A binder for this site on the ThiS family protein has to cover exposed hydrophobic side chains on a β-sheet while accommodating the lysine, arginine and acidic residues around them. Burying nonpolar surface is generally favorable, but taking water away from a charged group is costly unless a polar partner replaces it. All structures described here were generated by a model, and the effects on binding were predicted from those interfaces rather than measured.

Target sequence: MIKVKLYAEYRDMLGKNEIDVPCEQMTFKEIIEYISSNYKKEFLNAAIQNGKINEYMLAMVDDKMIMSIEETIKSGEILKILATAHGG

Starting minibinder, 73 residues: SREERIALRIFRGILSLNFDSKEDVKDVFAIAKLVYNRYAAATGAGEDSPVGRLFREVEERRAELIREFDAQQ

The starting binder used helices 1 and 2 and the loop between them. Its I10, I14, V28, I31, L34 and V35 covered a patch formed by target Y7, L58, M60, M65 and L82. Binder D20, E23, D24 and D27 formed salt bridges with a basic group of target residues, K5, R11 and K80. All mutations below were in the binder.

## Design 1: R2Y and R9L

Combining R2Y and R9L in helix 1 decreased predicted affinity relative to the start. R2 had formed a salt bridge with target E55, and R9 had lain against target Y56 and hydrogen-bonded to it. In the mutant the binder shifted, with Y2 grazing target M67 and L9 resting on M65. Binder I6 and I10 gained methionine contacts, but I6 left target E55 and Y56, and I14 left target L82. The new nonpolar contacts apparently did not repay these losses, although neither mutation could be blamed alone. Both were dropped.

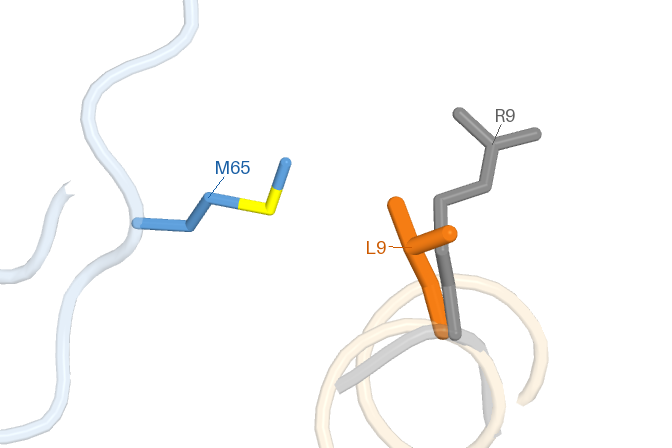
R9L near target M65, with the old binder laid onto the new pose, the old side chain in gray, the new one in orange and the target residue in blue. Dashes in these pictures mark polar contacts in a single prediction; the discussion ignores those that don't recur across predictions.

## Design 2: I14T

I14T, in helix 1, was predicted to destabilize the complex. Isoleucine had rested against target L82, whereas threonine only brushed T84, and binder I6 also lost target E55 and Y56. A smaller, more polar side chain probably covered the leucine less well. The starting sequence remained the best design so far.

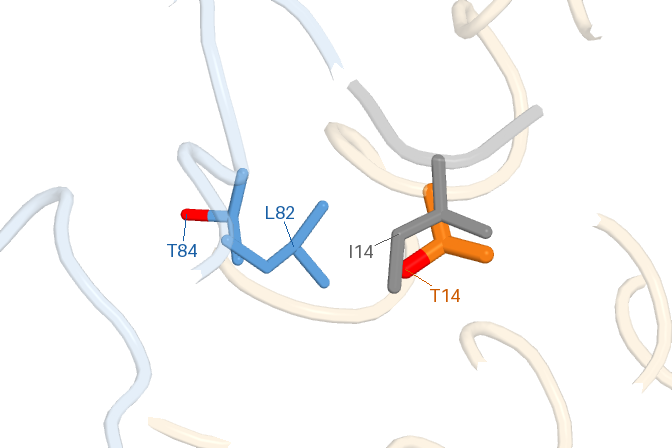
I14T with target L82 and T84.

## Design 3: R38V

The helix 2 mutation R38V was predicted to be neutral. The long arginine side chain had reached target M65 and M67, while valine made no lasting contact, suggesting that this packing contributed little net stability. R38 was retained.

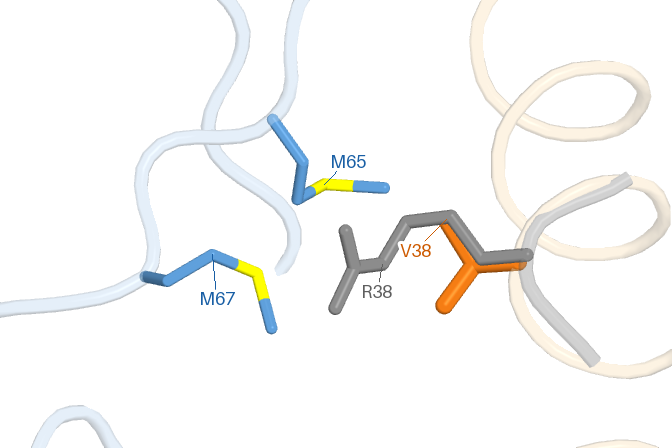
R38V with target M65 and M67.

## Design 4: G13R

Predicted affinity increased with G13R in helix 1. Glycine had made only marginal contact with target T84, and arginine packed against it. Binder R9 moved its hydrogen bond from target Y56 to T84, while I6 lost target E55 and Y56. Arginine may have filled space that glycine left empty, and it also generally favors a helix more than glycine does. This became the best design so far.

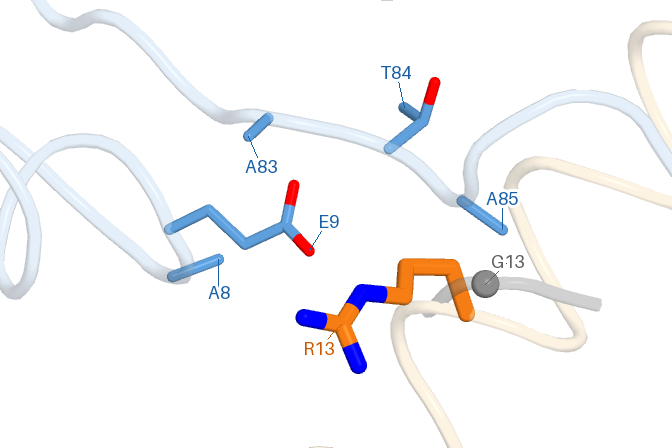
G13R with target A8, E9, A83, T84 and A85.

## Design 5: I31M

Added to G13R, the helix 2 mutation I31M was computed to be favorable. Isoleucine had contacted target L58, M60 and L82, and methionine kept these partners while also reaching Y7 and K80. Its longer, unbranched side chain plausibly fitted the sheet surface better. Elsewhere, binder A30 met target M60 and binder I6 regained target E55 and Y56, although the hydrogen bond from R9 to target T84 was lost. I31M was carried forward.

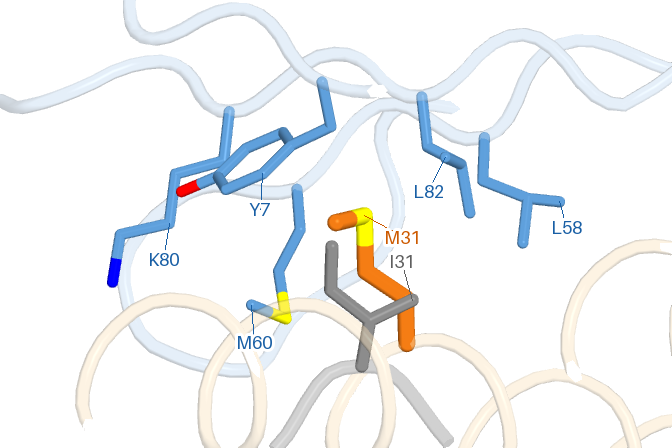
I31M with target Y7, L58, M60, K80 and L82.

## Design 6: L34V and Y36F

Together, L34V and Y36F in helix 2 were predicted to stabilize the complex further. In the preceding model, L34 had touched target M60, D63, K64 and M65, and the shorter valine kept only M60 and D63. Neither tyrosine nor phenylalanine at position 36 engaged the target consistently. Binder R9 gained a hydrogen bond to the backbone of target E55, and R38 gained contact with target M65. Meanwhile, R2 lost its salt bridge to target E55, and I6 separated from target E55 and Y56.

These mixed changes did not clearly explain the gain, and neither mutation was tested alone. Both joined G13R and I31M in the best design so far.

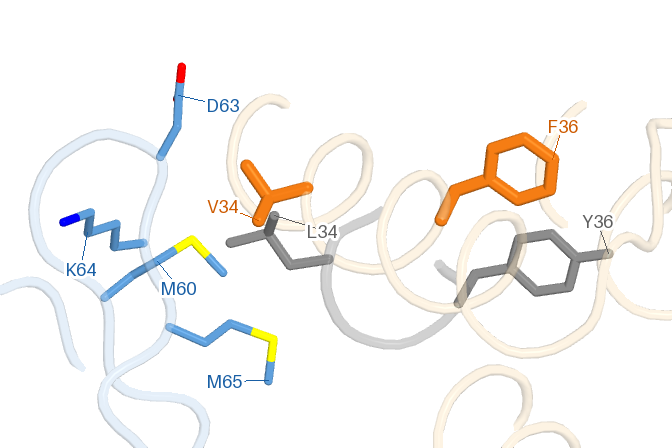
L34V and Y36F with target M60, D63, K64 and M65.

## Design 7: R38Y

R38Y left predicted affinity essentially unchanged. Tyrosine lay against target M65 from helix 2, as arginine had, while binder D20 lost its salt bridge to target R11. As with valine earlier, the result suggested that position 38 did not need a positive charge. The mutation was not kept.

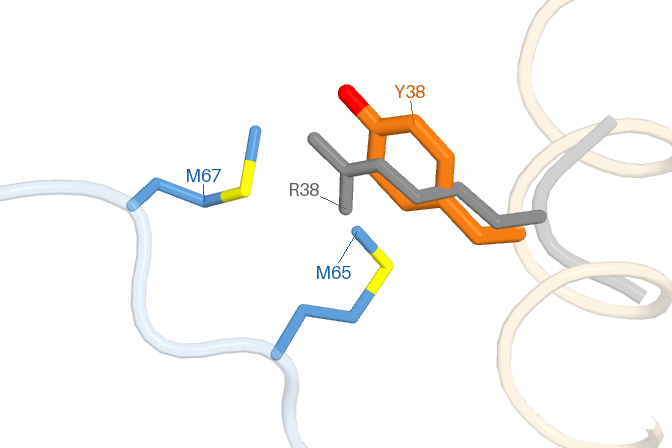
R38Y with target M65 and M67.

## Design 8: E3A

By the model, a binder carrying E3A was about as likely to bind as the best design so far. Neither residue at this early helix 1 position held a target contact, so the lost charge probably mattered little. E3 stayed.

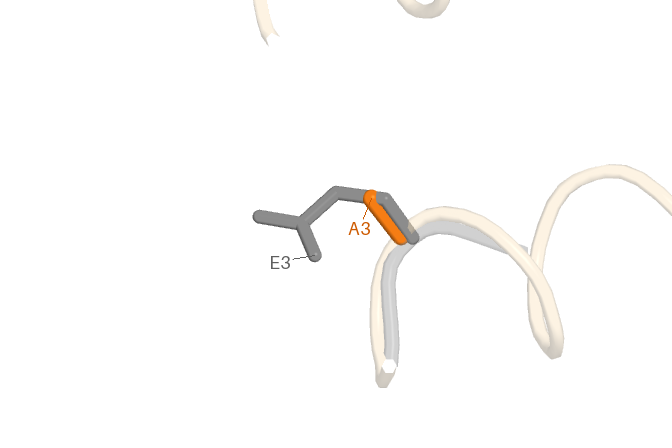
E3A, with no target residue close enough to be drawn.

## Design 9: I10T and K26L

Pairing I10T in helix 1 with K26L in helix 2 was computed to be neutral. Binder I10, initially against target L58, by now lay against T84, and threonine preserved that contact. Binder R9 also gained packing and a hydrogen bond with target T84. Position 26 had no regular target partner as either lysine or leucine. Neither mutation was adopted.

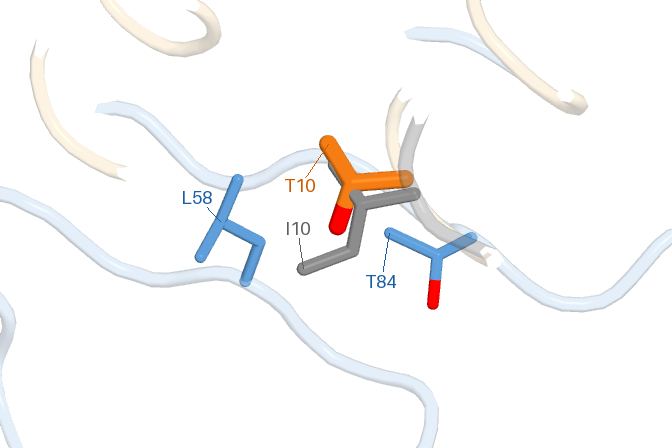
I10T with target L58 and T84.

## Design 10: V34T

V34T in helix 2 was predicted neither to stabilize nor to destabilize the complex. Threonine resembles valine in shape and retained its contacts with target M60 and D63. A hydroxyl may have been tolerated because this position bordered both nonpolar and acidic surface. V34 was kept.

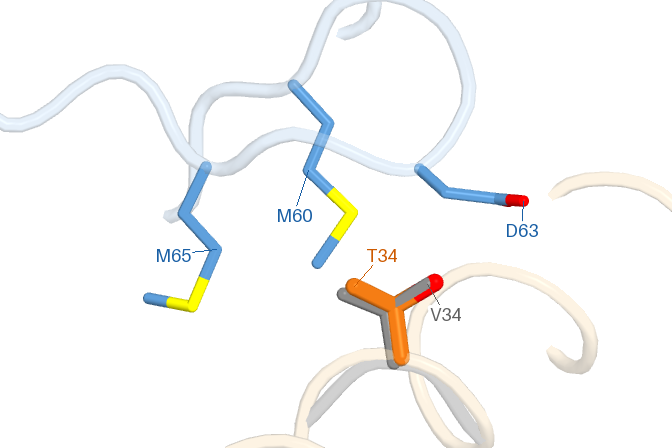
V34T with target M60, D63 and M65.

## Design 11: E47P

The loop mutation E47P had no appreciable effect on predicted affinity. Neither glutamate nor proline made persistent contact with the target. Proline restricts the backbone, but any stiffening brought no evident benefit, and the mutation was set aside.

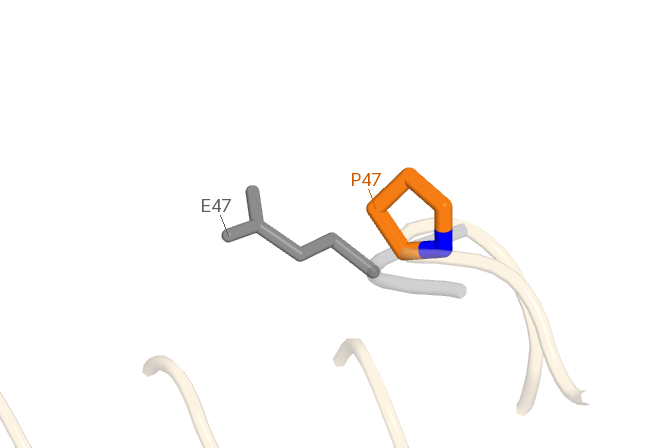
E47P, with no target residue near enough to show.

## Design 12: I10T

On its own, I10T was predicted to be neutral. Threonine again replaced isoleucine against target T84, binder R9 again packed and hydrogen-bonded there, and binder L17 gained contact with target A8. Unlike I14 beside its leucine partner, I10 faced a small polar residue, which may explain why it tolerated threonine. The best design so far was unchanged.

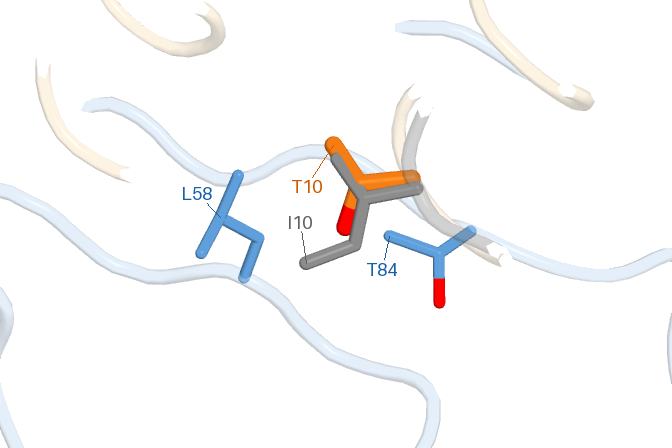
I10T beside target L58 and T84.

## Design 13: R2Q

Predicted affinity held steady with R2Q in helix 1. R2 had already lost its salt bridge to target E55 in design 6, and glutamine found no partner either, so there was apparently little to lose. R2 was retained.

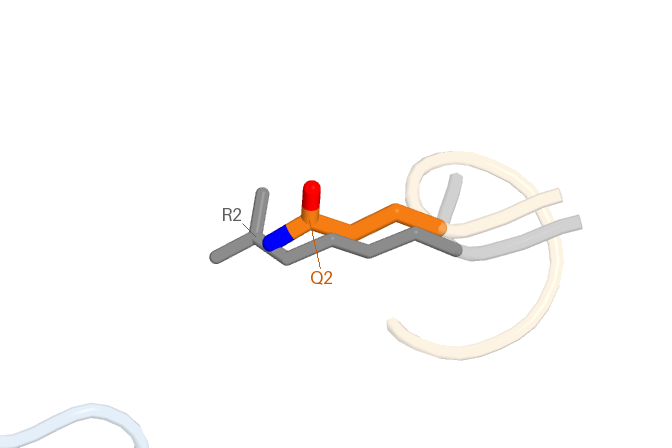
R2Q, with no target residue within drawing range.

## Design 14: R2Q and I10T

The combination of R2Q and I10T was computed to be neither favorable nor unfavorable. Position 2 remained disengaged, and packing against target T84 gave way to glancing contacts of T10 with target L58 and T84. Binder R9 gained contact with target T84. The result matched those of the single mutations, and the pair was not carried forward.

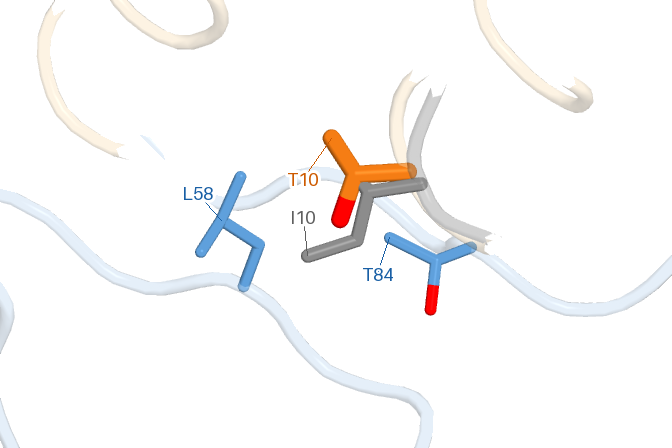
I10T in the double mutant, with target L58 and T84.

## Design 15: R56A

R56A, in helix 3, made binding no more or less likely by the model. Neither arginine nor alanine maintained a target contact, consistent with this helix lying outside the interface. The mutation was not kept.

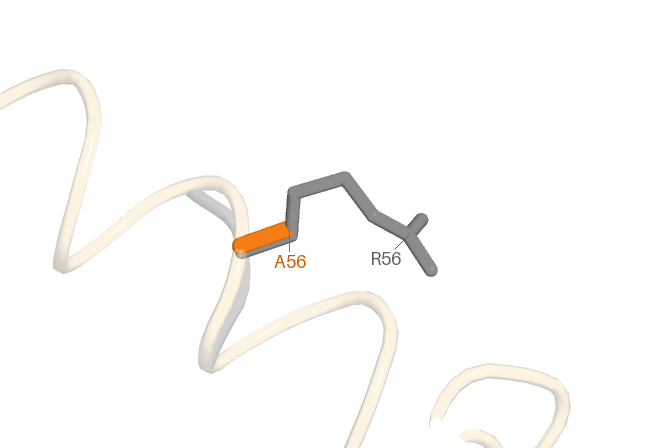
R56A, with no target residue close enough to appear.

## Design 16: F29H

F29H was predicted to be neutral. Although helix 2 supplied much of the interface, neither phenylalanine nor the more polar histidine at this position had a stable target partner. F29 was retained.

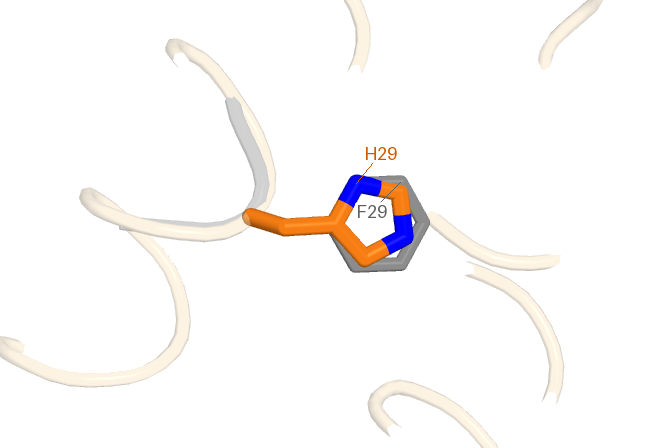
F29H, with no target residue near enough to be drawn.

## The final design

The best design overall was design 6, which carried G13R, I31M, L34V and Y36F. Its predicted affinity was far higher than that of the start, and its interface was modelled with confidence.

Final sequence: SREERIALRIFRRILSLNFDSKEDVKDVFAMAKVVFNRYAAATGAGEDSPVGRLFREVEERRAELIREFDAQQ

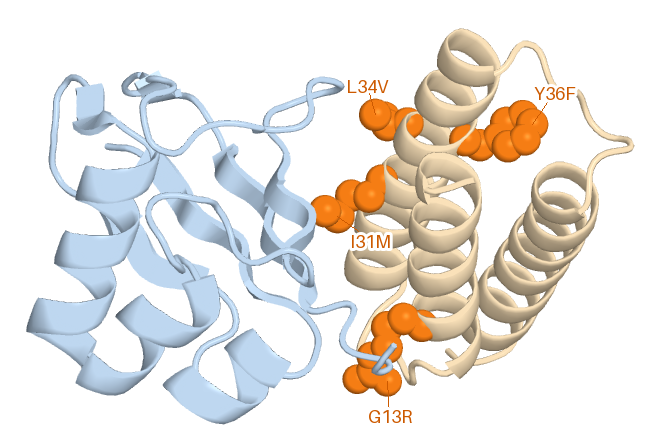
The final complex, with the target in pale blue, the binder in pale orange and the side chains that differ from the start as orange spheres.

## What the target wants from a binder

The predictions favored a nonpolar center, with methionine at binder position 31 spanning target L58, M60, K80 and L82. Around it, binder I14, V28 and V35 covered target L82, Y7 and L58, respectively. Arginine was preferred to glycine at position 13, where it lay against target T84 and, in the final model, formed a salt bridge with target E9. Binder R9 rested on target Y56 and hydrogen-bonded to the backbone of target E55.

Acidic binder residues matched the basic edge of the site: D20 and D24 paired with target R11, E23 with target K5, and D27 with target K5 and K80, besides hydrogen-bonding to Y7. These acids, like V28 and V35, were never mutated, so their roles rested on modelled contacts alone.

Position 34 accepted valine or threonine, although the predicted benefit of L34V could not be separated from that of Y36F. Position 10 accepted isoleucine or threonine, position 38 tolerated varied side chains, and single mutations away from the interface offered no predicted gain. The predictions argued against replacing I14 with the smaller, polar threonine, and against exchanging R2 and R9 together for tyrosine and leucine.